Side-chain swaps in a minibinder against a Chitinophagaceae response regulatory protein

The target was a response regulatory domain-containing protein from Chitinophagaceae.

Target sequence: MHAMKKRVLIFDDDADILHVCTIVLETSGFEVATQNNCHDIVKKVADCRPDVILLDNKIPPTGGIVASQELKASIDYRGLPIVFFSANQDIARLAGEAGADFYIEKPFDLDHLVMMLRRACAGY

Starting binder sequence: MTEEELLERLLRGIEEARQRHRSAFLVRKAELRAAGASEEDIRAAERYWKRKFMEEAIQLVREYLAAVRRLRQ

Computed backbone of the complex, before any changes:
Amino acid sequence: MHAMKKRVLIFDDDADILHVCTIVLETSGFEVATQNNCHDIVKKVADCRPDVILLDNKIPPTGGIVASQELKASIDYRGLPIVFFSANQDIARLAGEAGADFYIEKPFDLDHLVMMLRRACAGY
Amino acid sequence: MTEEELLERLLRGIEEARQRHRSAFLVRKAELRAAGASEEDIRAAERYWKRKFMEEAIQLVREYLAAVRRLRQ
């Protein structure tokens, strides 16, 4: 019996980043869903049922910190891994403020993105 | 050319670009270390080459998507 593919839900309003990440992650064995805003994020996560979230710091309308905090406040999703990504060099502090489990600084290496999402899905 | 062949070409192109930009960074890192540059200067060079790689990867994906669209017409 083979394990099902892990599903990544990506929140980023940069369509180019979404396209690159989707292609690379799908060819690396992930199922990928994307959102270009974080409006009603709990509903979007409930509909998608992802295994991991990749969340941009500047995702409209609220930004990634507020969006992450909203998910972590939910009893249903506080355990769902969140990988936070941002161009801000103080990303470790911002990820801590967001309650995110992992972070990736932009710009990033695509191999590093794949590795980090695999770690997040394994609970590492 | 089929869509599968276009995808394989894209993935090969992205990997080749990644290797070129990584190699360029490693050359620059060695130069900076020989000149006594700080770790901050080395990290800035790393960010520069990662950005250049991402810019090229985005362009390759744009070209791929355009080619797929033309094939489907």
């Amino acid at each position: 019996m083979h394990a099902m593919k892990k599903r990544v839900l990506i929140f980023d309003d940069d369509a180019d980043i979404l396209h690159v990440c989707t292609i690379v992650l799908e060819t690396s064995g992930f199922e990928v869903a994307t959102q270009n805003n974080c409006h009603d994020i709990v509903k979007k996560v409930a509909d998608c049922r992802p295994d991991v979230i990749l969340l941009d710091n500047k995702i409209p309308p609220t930004g990634g910190i507020v969006a992450s905090q909203e998910l972590k406040a939910s009893i249903d999703y506080r355990g769902l891994p969140i990988v936070f990504f941002s161009a801000n060099q103080d990303i470790a502090r911002l990820a801590g403020e967001a309650g995110a489990d992992f972070y990736i600084e932009k710009p990033f290496d695509l191999d590093h993105l794949v590795m980090m999402l695999r770690r997040a899905c394994a609970g590492y | 050319m089929t869509e599968e062949e276009l995808l394989e070409r894209l993935l090969r192109g992205i990997e080749e670009a990644r290797q070129r930009h990584r190699s360029a960074f490693l050359v620059r890192k060695a130069e900076l270390r020989a000149a006594g540059a700080s770790e901050e200067d080395i990290r800035a060079a790393e960010r520069y080459w990662k950005r250049k790689f991402m810019e090229e990867a985005i362009q390759l994906v744009r070209e791929y998507l355009a080619a797929v669209r033309r094939l489907r017409q």

All structures and outcomes were computed rather than measured, so every effect on binding is a prediction.

The first step tested L11N, and as long as this swap was included, the binder was predicted to fall far short of the starting design, which served as the reference until a variant surpassed it. Leu11, in the binder's first helix, had rested against target Thr27. With asparagine there, no reliable bound arrangement emerged. A polar amide was probably a poor substitute for leucine's hydrocarbon surface.

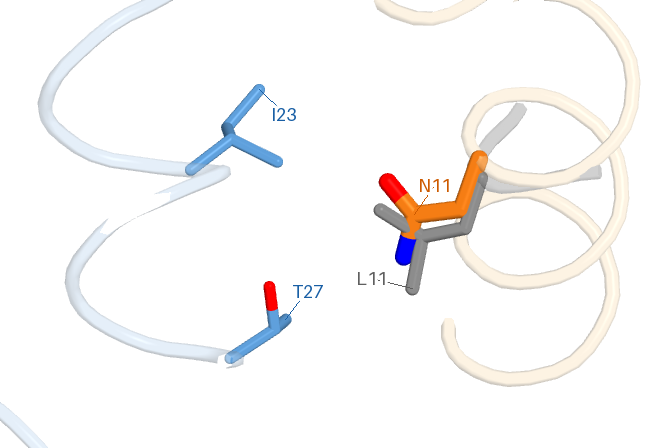
L11N laid onto the earlier design's pose near target Ile23 and Thr27, with the old side chain in gray, the new one in orange and target residues in blue. Each close-up shows one of several predicted models, with close polar atoms joined by dashes; a bond that most other predictions lack is treated as absent in the text.

The R62H variant was a weaker predicted binder than the reference. Arg62, in the binder's second helix, had formed a salt bridge with target Asp16, whereas histidine made a hydrogen bond to it. Histidine is shorter and usually neutral, so the loss of charge pairing was a plausible cause.

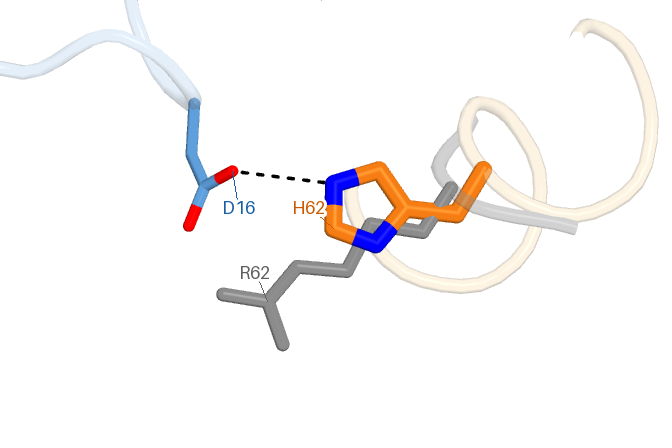
R62H beside target Asp16.

When the binder took on L11P, its modelled engagement with the target was severely impaired. The leucine that had met target Thr27 was again removed, and the binder could not be placed with confidence. Proline may also have distorted the helix, although asparagine's similar result suggested that losing leucine was damaging enough.

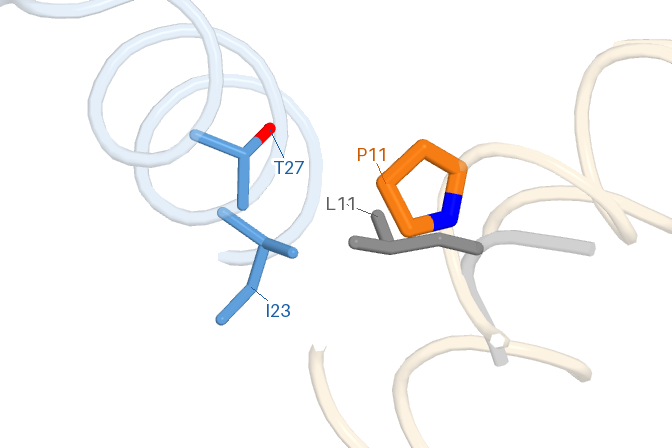
L11P with target Ile23 and Thr27.

With M54T included, the binder was expected to underperform the reference by a wide margin. Met54 had reached from the second helix into a hydrophobic patch formed by target Ile17, Phe108 and Leu110. The variant had no dependable binding mode, perhaps because the short, partly polar threonine could not cover that patch.

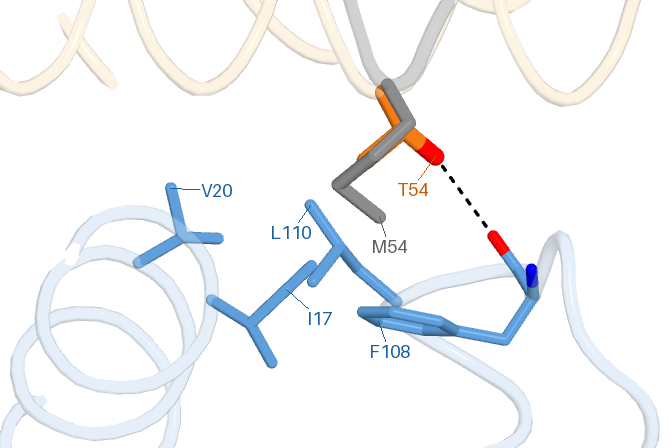
M54T with target Ile17, Val20, Phe108 and Leu110.

The M54I variant was also predicted to bind far more weakly than the reference. Isoleucine kept the position opposite the same patch nonpolar, yet the complex was again uncertain. Hydrophobicity alone therefore seemed insufficient. Both isoleucine and threonine branch close to the backbone and lack methionine's flexible reach.

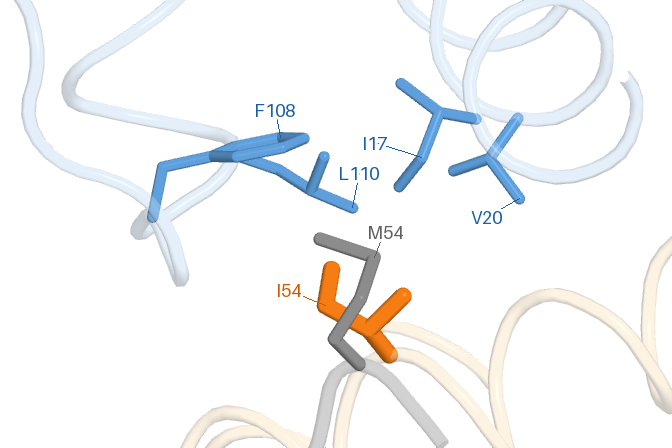
M54I with target Ile17, Val20, Phe108 and Leu110.

When R9Q and R43A were introduced together, predicted engagement fell sharply. Neither Arg9 in the binder's first helix nor Arg43 in its second had held a persistent contact with the target, but the variant yielded no trustworthy complex. The contacts did not explain this, and neither swap could be blamed individually.

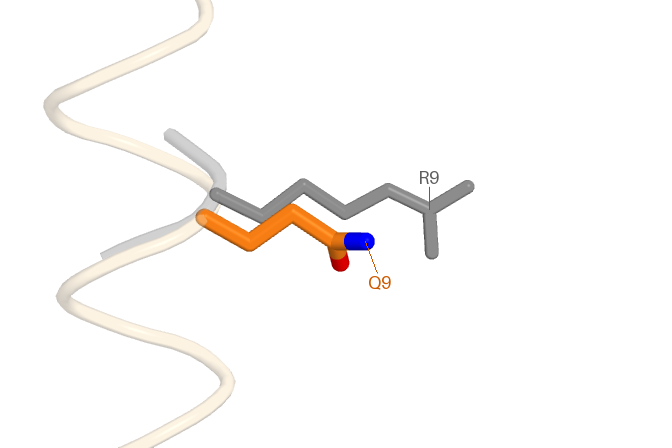
R9Q, with no target residue near enough to be drawn.

As long as it carried L7Q, the binder was predicted to trail far behind the reference. Leu7, a helical turn from Leu11, had also leaned on target Thr27, and glutamine left the binder's placement unresolved. This face of the first helix appeared to need nonpolar side chains, whether for meeting the target or for supporting the fold.

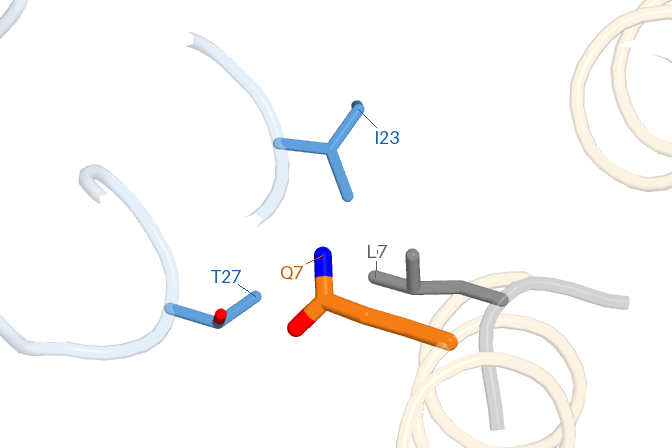
L7Q with target Ile23 and Thr27.

The I58F variant was a much weaker computed binder than the reference. Ile58, in the second helix, had sat against target Asp16, whereas the variant found no convincing position on the target. A rigid aromatic ring may have fitted badly into the space that isoleucine occupied.

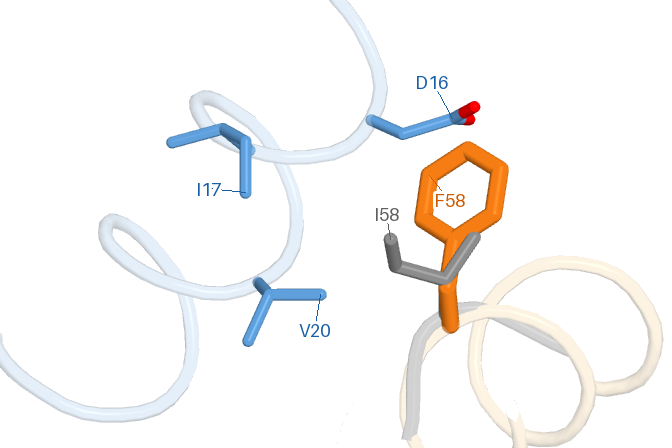
I58F laid onto the earlier design's pose, with target Asp16, Ile17 and Val20.

When the binder took on K50L and A57I, its predicted engagement was greatly enhanced, and this variant became the reference. Both positions lay in the second helix. Lys50 had contacted target Pro107, while Leu50 lay against both Pro107 and Asp109. Ala57 had only grazed target Val20, while the larger Ile57 reached target Leu110. Meanwhile, binder Arg51 lost its contact with Pro107, and binder Met54 its contact with Leu110. The added nonpolar packing probably outweighed these losses, although this step could not divide the credit between the swaps.

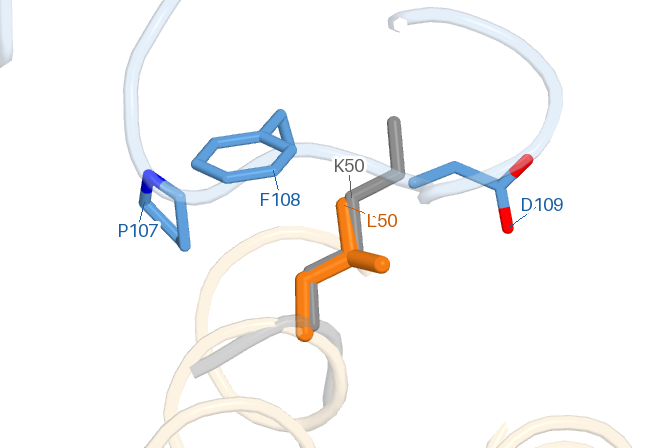
K50L with target Pro107, Phe108 and Asp109.

With R62K included, the binder was expected to underperform the new reference. Lysine retained the salt bridge to target Asp16, so the contacts alone did not account for the decline. Taken with R62H, the result suggested that arginine's reach and broad guanidinium group, which can donate paired hydrogen bonds to a carboxylate, mattered beyond its charge.

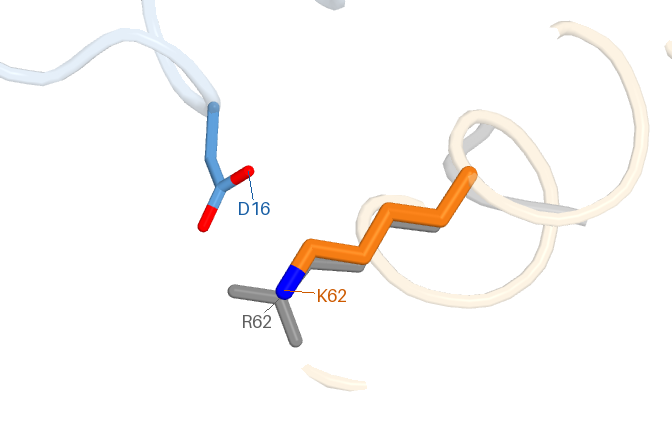
R62K beside target Asp16.

The M54Y variant was predicted to be a far weaker binder than the reference. Met54 at this stage rested on target Phe108, and tyrosine touched Ile17 as well. The extra contact evidently did not mean a better fit. A stiff ring bearing a hydroxyl may have suited this hydrophobic patch poorly, and threonine, isoleucine and tyrosine all gave up methionine's pliable, unbranched shape.

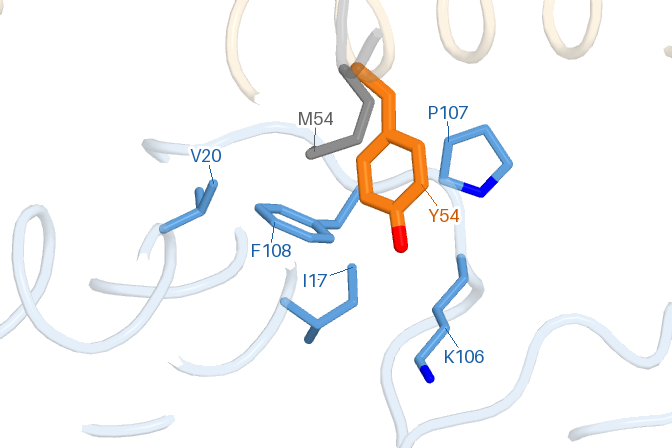
M54Y with target Ile17, Val20, Lys106, Pro107 and Phe108.

On taking up I58M, the binder's modelled engagement was greatly impaired. Methionine kept the contact with target Asp16 and added one with Ile17, so lost contact at this position was not the explanation. Since phenylalanine had also fared badly, the site seemed to prefer isoleucine's compact, branched shape to a longer side chain.

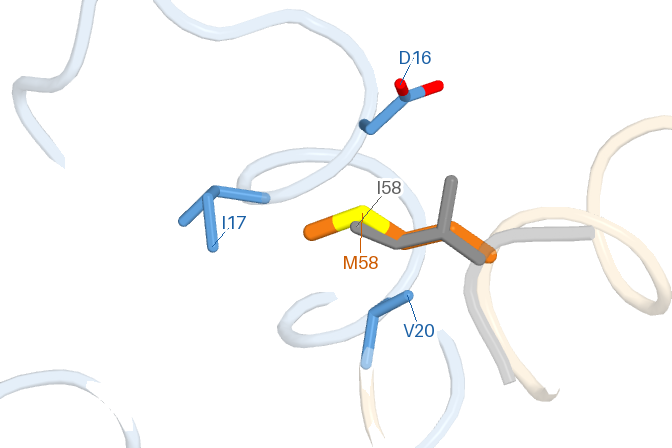
I58M with target Asp16, Ile17 and Val20.

As long as E8A was included, the binder was predicted to outbind the reference, and the swap was carried forward. Neither glutamate nor alanine at this first-helix position made lasting contact with the target, leaving the gain unexplained by contacts. Alanine's strong preference for helices offered one possible, indirect reason.

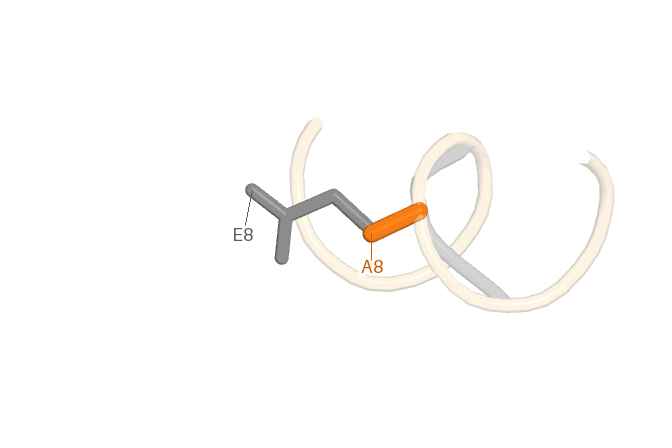
E8A, with no target residue near enough to be drawn.

The F53Q variant was a stronger predicted binder than the reference and replaced it. Phe53, in the second helix, had pressed against target Leu110, whereas glutamine only brushed Phe108 and Asp109. Elsewhere, binder Arg18 gained contact with target Leu110, and binder Met54 with target Ile17 and Val20. Removing the bulky ring may have let these side chains settle more closely onto the target.

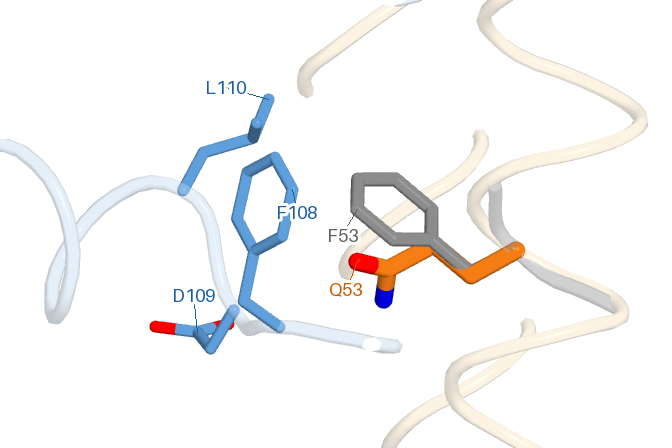
F53Q with target Phe108, Asp109 and Leu110.

When the binder took on R43K, its predicted engagement was essentially preserved, and the reference stayed as it was. Binder Arg43 by now formed a salt bridge with target Glu105, while lysine made no consistent contact. That bridge therefore seemed to contribute little, as is common for ion pairs exposed to water.

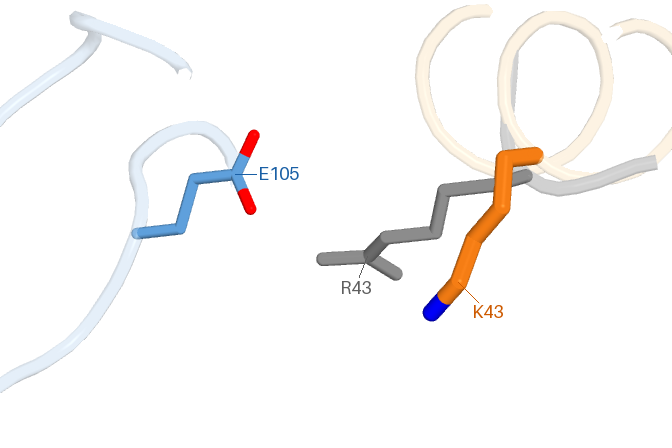
R43K with target Glu105.

With L50K and L65F both included, the binder was expected to underperform the reference, and neither swap was kept. Restoring lysine at position 50 preserved the contact with target Pro107 but gave up Asp109. Further along the second helix, Leu65 had touched target His19, and phenylalanine reached Ile23 as well. Binder Met54 also lost its contact with target Ile17. Poorer packing around positions 50 and 54 may have outweighed the ring's added contact, but the effects of the swaps could not be separated.

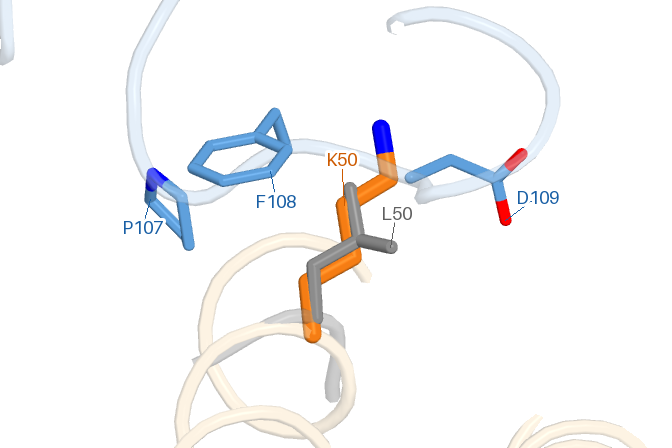
L50K with target Pro107, Phe108 and Asp109.

The best design overall thus carried E8A, K50L, F53Q and A57I. It was predicted to bind far better than the starting design, and its interface was modelled with confidence.

Final binder sequence: MTEEELLARLLRGIEEARQRHRSAFLVRKAELRAAGASEEDIRAAERYWLRKQMEEIIQLVREYLAAVRRLRQ

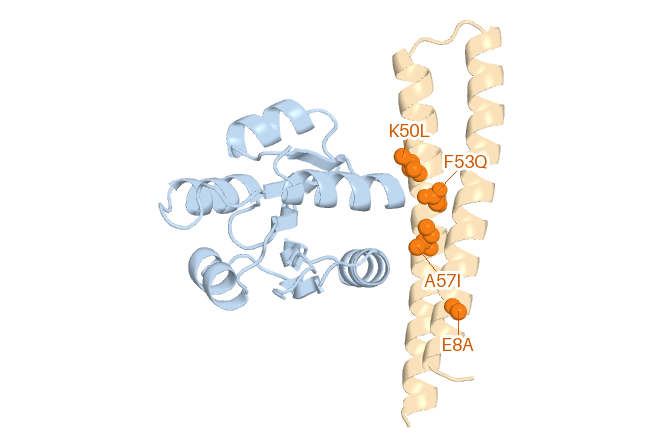
The whole final complex, with the target in pale blue, the binder in pale orange and the side chains changed by E8A, K50L, F53Q and A57I as orange spheres.

Taken together, the predictions favored a binder whose second helix laid well-fitted nonpolar side chains along the target. Flexible Met54 met target Ile17, Val20 and Phe108, and compact Ile58 sat against target Asp16. Leu50 and Ile57, favored as a pair, covered target Pro107 and Asp109, and target Val20 and Leu110, respectively. Binder Leu10, Val61 and Tyr64, which were never varied, gathered around target Ile23, and binder Leu65 met target His19. In the first helix, leucine was preferred at position 11, against target Thr27, and at position 7, although Leu7's own contact did not persist in the final design.

Among the polar positions, the predictions favored arginine at 62, opposite target Asp16, and glutamine over phenylalanine at 53. Binder Arg18 paired with target Asp109 and Asp111, and binder Arg43 and Arg47 with target Glu105, although the Arg43 bridge appeared dispensable. The predictions argued against polar residues or proline in place of the tested first-helix leucines, branched or aromatic residues at 54, longer side chains at 58, and histidine or lysine at 62. Throughout, they appeared to reward the fit of a side chain more than added contact alone.